# Nanobody variants against an Ectobacillus DUF4829 protein

The target is a DUF4829 domain-containing protein from Ectobacillus, possibly just one domain of it.

Target sequence: MIRFVLTVAVYTWFTIPVAAQELTPSLIIEKEMKYLNTHNYLKYSSLWTKAMQNEVLFIHSPKDKNTIFNIKEASLVTEQELSVPQAMQHIPRLSKYISHFGSHNVQVRYVEVLYKVKQETNRQRNGENCFIQVFVKEQGTWRIAESVLVQKPILRTNAASR

Starting nanobody, numbered sequentially like the target: QVQLVESGGGSVQAGGSLRLSCAASGQISSNSAMGWFRQAPGKEREGVAALFVSSGSTYYADSVKGRFTVSLDNAKNTVYLQMNSLKPEDTALYYCAALDLDKPPSADDDDDLYWGQGTQVTVSA

The predicted pose of the binder on its target:
């Protein structure tokens, strides 16, 4: 006769804390798409670090006239965390983020998005746009610190070819 | 606590103008974003214009750029939306909103914005 000790399993399921879900970098990317699509510019700004919030549309750079208002639709294709070696290829300042925030408080993610835009520019094109985004945990809260437009990378395996 | 009260909505013919006001009671953080949203029947609420208190930077939806202007009067603690060259597609319930940018973003999209009650704008052809 097999008697499962369900008390621990059931107890684990019922004792999981009901706390506000932390916005992880992956969830922030989903929110980014939602706020772009709903033109919720206030909430979009809150996804960024305090240093960047006053720039609001820091998808590219403050001197760039391309705003999030140029984006009519945004659809997430894929996103994934990059390892430090992968991320270093795209973010020259990554070691400075890690030194300042601590390694547990920095993530880098590859983000592939389909845009429909009002007017194509060098930084906002109809169709596929690929980004490397740096996330930092600032006073206990994940935020976007940097977003760099990149060409779609061909990711290499770490396994030897032989 | 911040409370927001909109006024200035109404009915106007296409090509007309309206000025919406959003009076804030209570303290507005120096690192706040304030703005206007609208919701037409059967549509999702959308952002119309935003103003960032610390920098004075302003941003507009493409559908209203060049026609609408957002501004802040710090002395009156009031945000304005000047709406010119109104079109029937501008018909909506307009909301003022405020966000303290120092607070962590929430998983629930509605929890961390202060909202007004809304004021109706109707633009007839």

Nothing has been measured in a lab, so every structure and outcome here is a computer prediction.

## The CDR3 and CDR2 contacts

What does Pro105Gly/Asp112Asn do to the starting design?

Predicted binding is much weaker. In the binder's CDR3, Pro105 rests against target Leu23 and Thr141, and Asp112 forms a salt bridge with target Lys43. The variant has no reliable pose. Glycine gives up proline's ring and rigidity, and asparagine lacks the charge, so either swap could contribute.

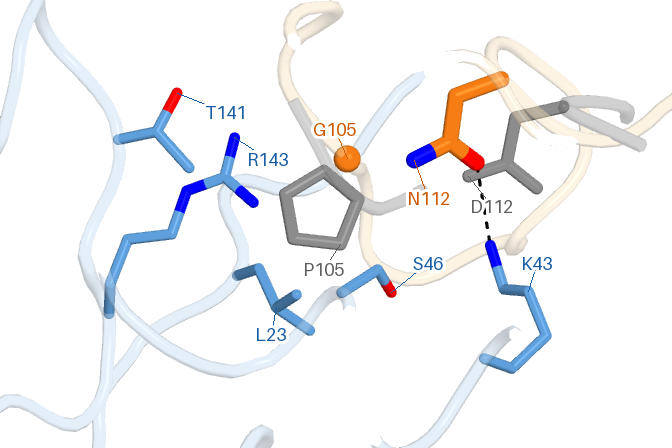
Pro105Gly/Asp112Asn near Leu23, Lys43 and Thr141, with old side chains gray, new ones orange and target residues blue. Each close-up shows one of several predicted models, with close polar atoms joined by dashes; the text goes by what most predictions agree on, which may be fewer bonds.

How does Ala50Ser/Tyr59Arg fare in CDR2?

It underperforms in silico and cannot be placed with confidence. Binder Ala50 only grazes target Tyr41 and Leu42, while Tyr59 lies against target Leu57 and Phe69. These neighbors are largely hydrophobic, so a hydroxyl and a positive charge may suit them poorly.

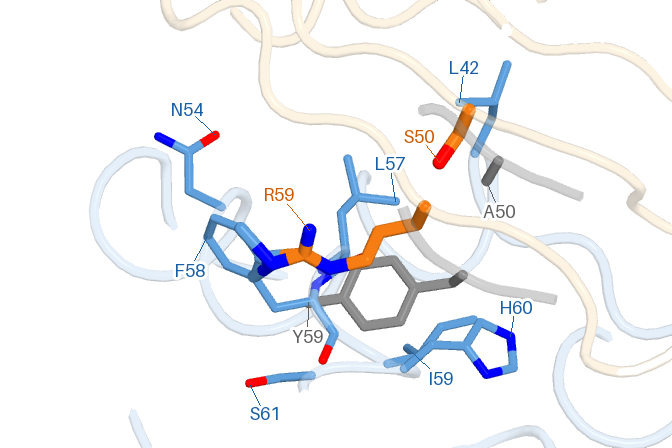
Ala50Ser/Tyr59Arg near target Leu42, Asn54 and Leu57.

What happens with Phe52Arg/Leu113Asp?

Predicted binding is weaker. The binder's Phe52 sits against target Ser45, and its Leu113 against target Leu42 and Lys43. Both swaps put a charge where a nonpolar side chain packs, which may outweigh any attraction between aspartate and Lys43. No dependable pose is available to check this.

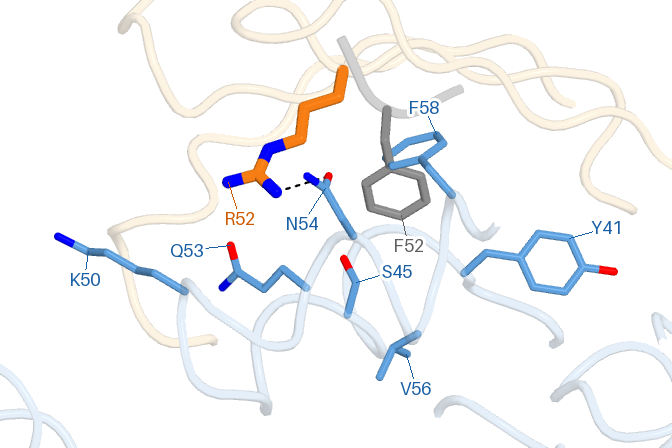
Phe52Arg near target Ser45, Gln53 and Asn54.

What comes of Asp109Pro/Asp112Tyr?

This variant underperforms by a wide margin in silico, and its pose is uncertain. Binder Asp109 forms salt bridges with target Lys31 and Lys34, packs against Lys34 and Tyr35, and hydrogen-bonds to Tyr35. Asp112 pairs with target Lys43. Removing both charges probably leaves CDR3 a poor match for these lysine-rich helices, and proline also restricts the backbone.

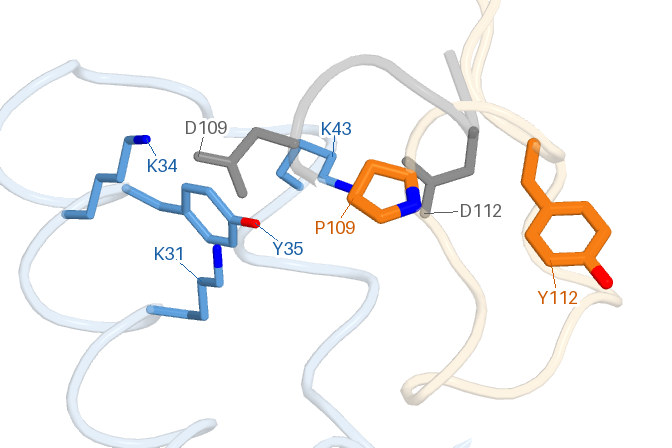
Asp109Pro/Asp112Tyr laid onto the earlier design's pose, near target Lys31, Lys34, Tyr35 and Lys43.

And Phe52Gly/Leu113Tyr?

Predicted binding is far weaker, with no trustworthy pose. Glycine removes the binder ring that meets target Ser45, while tyrosine puts a longer, stiffer group beside target Leu42 and Lys43. A gap at one site or crowding at the other could be responsible.

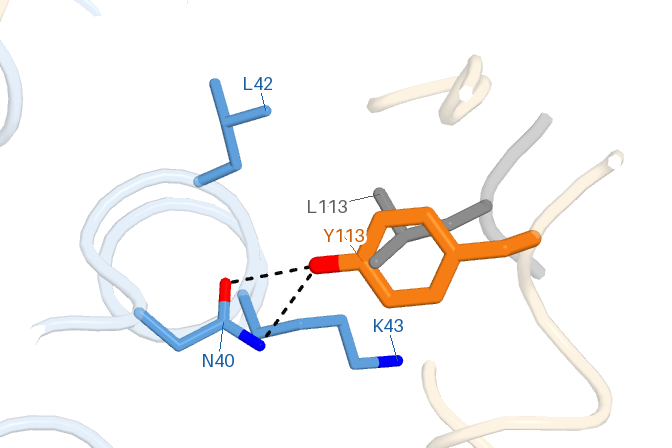
Leu113Tyr near target Asn40, Leu42 and Lys43.

## Around target Leu42

How does Met34Tyr/Leu99Val compare?

It outperforms the starting design in silico, and both swaps carry forward as the current lead. Position 34, in CDR1, makes only marginal contact with target Leu42 as either residue. In CDR3, Leu99 packs against target Leu42 and Lys43, whereas the shorter Val99 keeps just Leu42.

Elsewhere, binder Asp102 gains a backbone hydrogen bond to target Arg143. Packing is lost between binder Ala33 and target Leu42, binder Asp62 and target Lys118, and binder Asp109 and target Lys34. These contacts do not readily explain the gain, and neither swap can be credited alone.

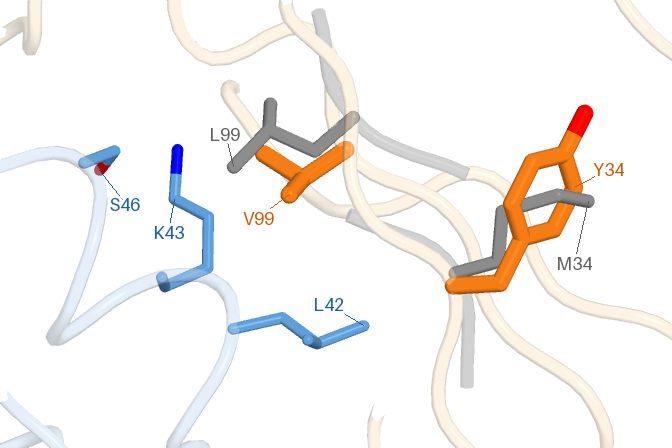
Met34Tyr/Leu99Val near target Leu42, Lys43 and Ser46.

What is the effect of Ala33Phe/Phe52Trp?

Against the current lead, predicted binding is much weaker. In the lead, CDR1's Ala33 just brushes target Leu42, and Phe52 nestles among target Ser45, Gln53, Asn54 and Leu57. Both replacements are larger and may not fit, though the variant's pose is too uncertain to show a clash.

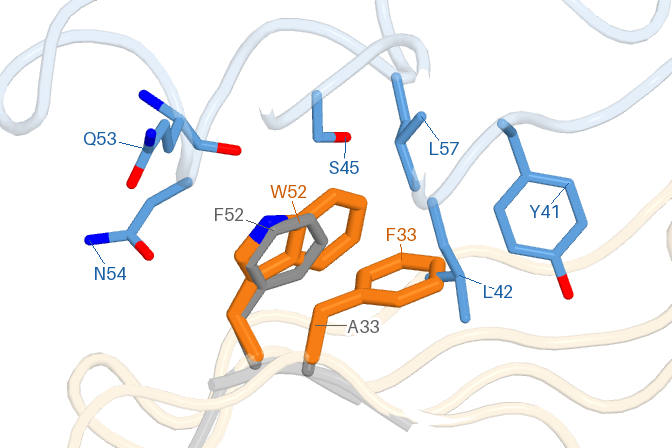
Ala33Phe/Phe52Trp laid onto the earlier design's pose, near target Leu42, Ser45, Gln53 and Asn54.

## Along CDR3 and its neighbors

Where does Ala107Pro/Asp112Glu leave the design?

Predicted binding is essentially unchanged, so the current lead stays. Binder Ala107 makes a backbone hydrogen bond to target Lys31, whereas Pro107 packs against target Gln21 and Leu23, perhaps an even trade. Asp112 now only skims target Lys43, and glutamate does the same while keeping the negative charge.

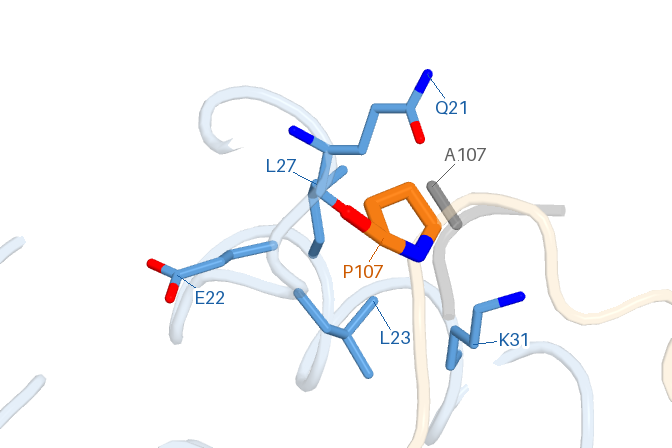
Ala107Pro near target Gln21, Leu23 and Lys31.

What about Ser55Ala/Leu101Val?

The variant underperforms heavily in silico and has no convincing pose. CDR2's Ser55 touches and hydrogen-bonds to target Asn54. CDR3's Leu101 packs against target Ser45, Ser46 and Gln53, with backbone hydrogen bonds to Gln53 and Arg143. Alanine lacks the hydroxyl and valine has less reach, so these small changes may undo a close fit.

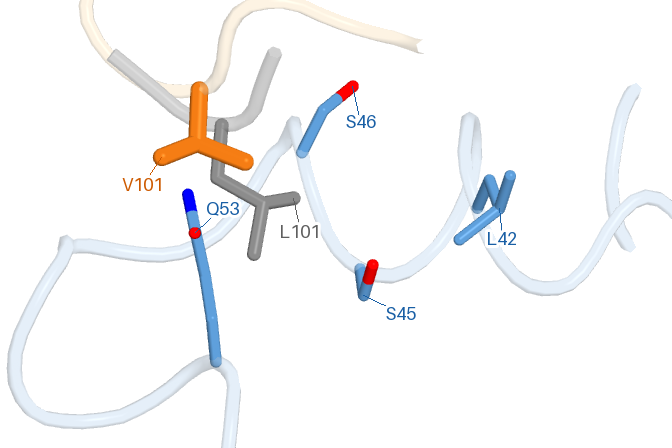
Leu101Val near target Ser45, Ser46 and Gln53.

How does the interface respond to Ala97Val/Asp111Glu?

Predicted binding is far weaker, and the binder cannot be positioned reliably. In the lead's CDR3, Ala97 is only at the fringe of target Leu42, and Asp111 at the fringe of target Lys43. Such faint contacts do not explain the loss, although extra bulk at the base of the loop might alter its shape.

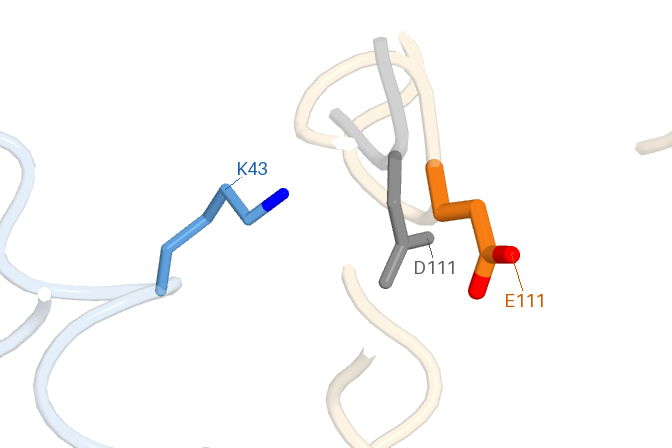
Asp111Glu near target Lys43.

## CDR2 and the surfaces beside it

What does Phe52Arg/Pro105Gly change?

It underperforms the current lead by a large margin in silico. Binder Phe52 packs against target Ser45, Gln53, Asn54 and Leu57, while Arg52 hydrogen-bonds to Asn54 and lies against Asn54 and Phe58. Binder Pro105 covers target Leu23, Leu47 and Thr141, but glycine scarcely reaches Leu23, which the neighboring Pro104 now contacts. The new contacts apparently do not compensate for the lost rings.

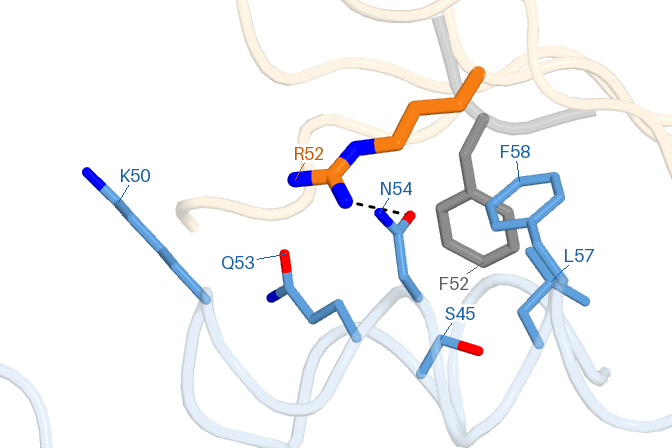
Phe52Arg near target Ser45, Gln53, Asn54 and Phe58.

How does Gly35Val/Phe52Leu turn out?

Predicted binding is much weaker, with no credible pose. CDR1's Gly35 lies just within reach of target Tyr41 and Leu42, where a side chain may lack room. Leucine keeps binder position 52 hydrophobic but loses the flat ring that meets target Ser45, Gln53, Asn54 and Leu57.

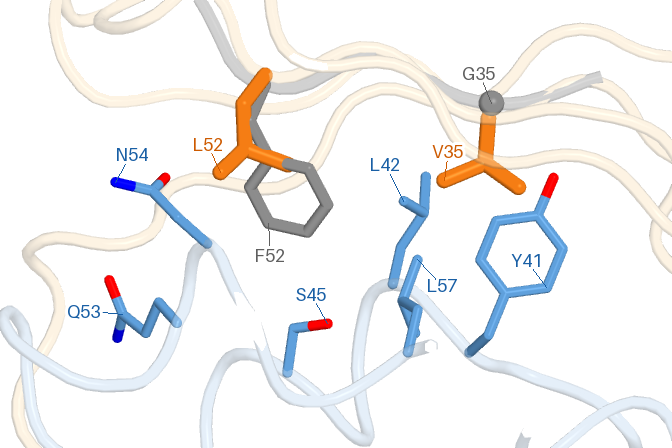
Gly35Val/Phe52Leu laid onto the earlier design's pose, near target Tyr41, Leu42, Ser45 and Gln53.

And Phe52Lys/Pro105Tyr?

This variant greatly underperforms in silico, and its placement is unresolved. Lysine substitutes a flexible, charged chain for the binder's Phe52. Tyrosine brings more bulk and less backbone restraint to the spot where Pro105 meets target Leu23, Leu47 and Thr141. Both sites may need a particular shape, though neither swap is tested alone.

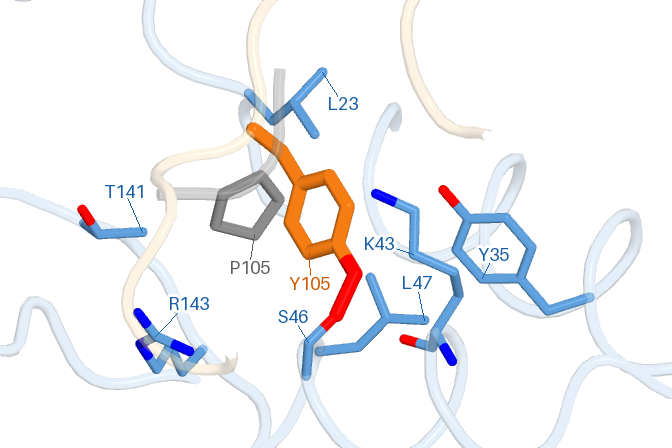
Pro105Tyr near target Leu23, Leu47 and Thr141.

What follows from Ala50Leu/Ser57Arg?

Predicted binding is much stronger, and both CDR2 swaps carry forward into the current lead. Ala50 packs only against target Tyr41, whereas Leu50 reaches Tyr41, Leu42, Leu57 and Phe69. Ser57 hardly meets target Asn54, but Arg57 forms a salt bridge with target Glu55. Binder Asp109 also regains its packing on target Lys34, while Asp102 loses its backbone bond to target Arg143.

Leucine appears to fill a hydrophobic patch, which fits the earlier loss in the variant with serine here, and arginine finds an opposite charge. How much each contributes is unknown.

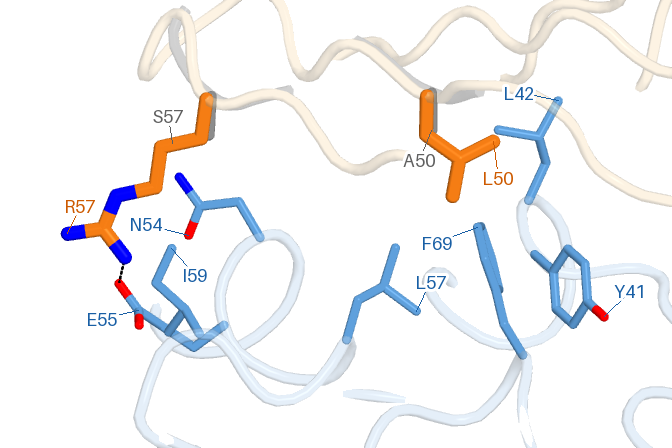
Ala50Leu/Ser57Arg near target Tyr41, Leu42, Glu55, Leu57 and Phe69.

## The middle and base of CDR3

What results from Asp102Tyr/Asp109Leu?

It falls well short of the current lead in silico. Binder Tyr102 trades a salt bridge with target Lys50 for packing on that lysine and a backbone hydrogen bond to target Arg143. Binder Leu109 loses aspartate's salt bridges with target Lys31 and Lys34 and its contacts with Tyr35, making only a backbone hydrogen bond to Lys34.

Other contacts shift too. Backbone bonding to target Lys31 passes from binder Ala107 to Ser106 and Asp108, and binder Tyr59 gains packing on target Phe69. Binder Asn31 loses its bond to target Gln53, and Pro105 leaves target Thr141. The missing charge pairs are a likely cause of the decline.

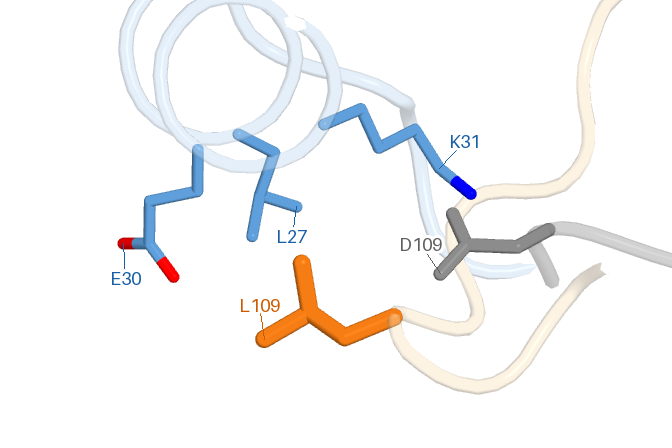
Asp109Leu with the old binder laid onto the new pose, near target Leu27, Glu30 and Lys31.

How does Leu101Gly/Asp102Asn perform?

Predicted binding is far weaker, and no pose is dependable. Glycine removes the binder side chain that fits against target Ser45, Ser46 and Gln53. Asparagine resembles Asp102 in shape but cannot form its salt bridge with target Lys50. As with valine at 101, a smaller residue may leave the site underfilled.

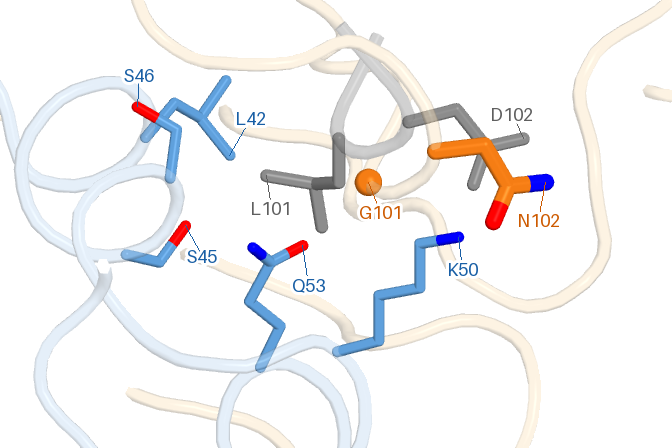
Leu101Gly/Asp102Asn near target Ser45, Ser46, Lys50 and Gln53.

What does Asp102Ile/Pro104Met bring?

The variant underperforms sharply in silico, without a secure pose. Isoleucine removes the binder's charge opposite target Lys50, and methionine replaces the rigid proline resting on target Thr141. Every variant lacking Asp102 does poorly, which suggests the charge matters, though each carries a second swap.

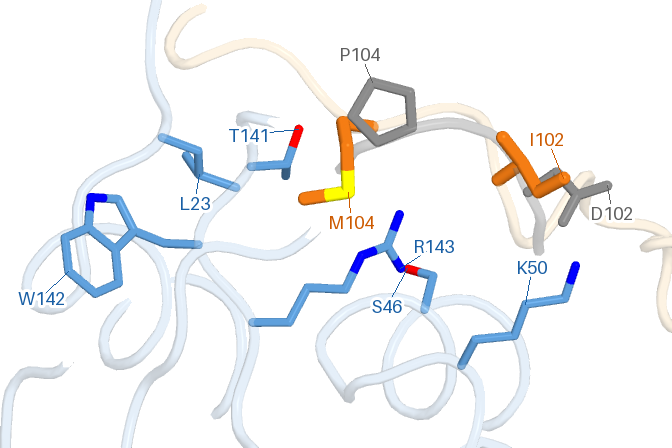
Asp102Ile/Pro104Met near target Lys50, Thr141 and Arg143.

What happens with Gly35Leu/Ala97Tyr?

Predicted binding is much weaker, and the pose is again uncertain. Binder Gly35 and Ala97 each make only glancing contact with target Leu42. Variants with valine at either position also fare badly, so these small residues may leave space that Leu42 or the nanobody's own fold needs.

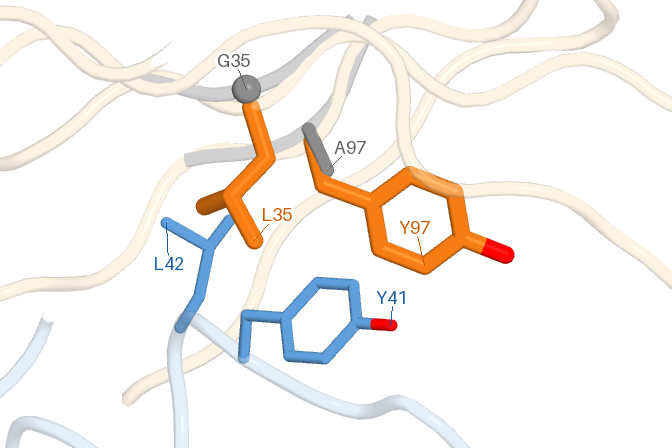
Gly35Leu/Ala97Tyr laid onto the earlier design's pose, near target Tyr41 and Leu42.

## The whole interface

The best design overall is Met34Tyr/Ala50Leu/Ser57Arg/Leu99Val. Its predicted binding is much stronger than the starting design's, and its modelled interface is moderately confident.

Final sequence: QVQLVESGGGSVQAGGSLRLSCAASGQISSNSAYGWFRQAPGKEREGVALLFVSSGRTYYADSVKGRFTVSLDNAKNTVYLQMNSLKPEDTALYYCAAVDLDKPPSADDDDDLYWGQGTQVTVSA

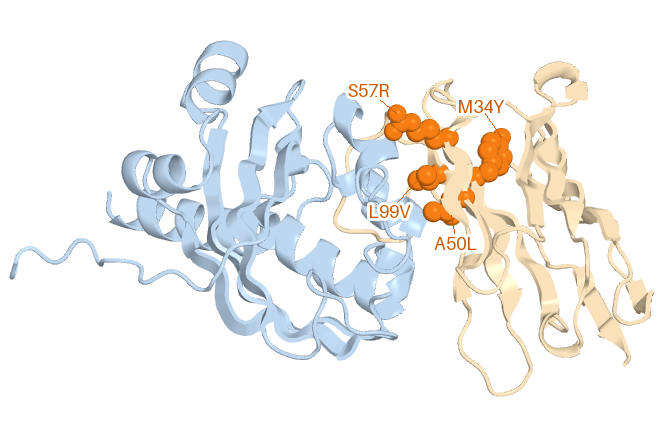
The whole final complex, with the target pale blue, the binder pale orange and side chains that differ from the start as orange spheres.

Because the swaps come in pairs, preferences at single positions are inferences. The predictions favor hydrophobic cover over target Tyr41, Leu42, Leu57 and Phe69, supplied by binder Leu50 with Phe37, Tyr59, Val99 and Leu113. They also favor close fits: binder Phe52 and Leu101 around target Ser45 and Gln53, and Pro104 and Pro105 on target Thr141.

Around this packing, they favor complementary polar groups. Binder Asp109 faces target Lys31, Lys34 and Tyr35, Asp102 faces Lys50, Arg57 faces Glu55, and Ser55 hydrogen-bonds to Asn54. Proline at binder position 107 and glutamate at 112 appear tolerated together.

The changes to avoid, on these predictions, are neutralizing the binder's CDR3 aspartates, replacing Phe52 or the prolines at 104 and 105, shortening Leu101, and adding bulk at positions 33, 35 or 97 beside target Leu42.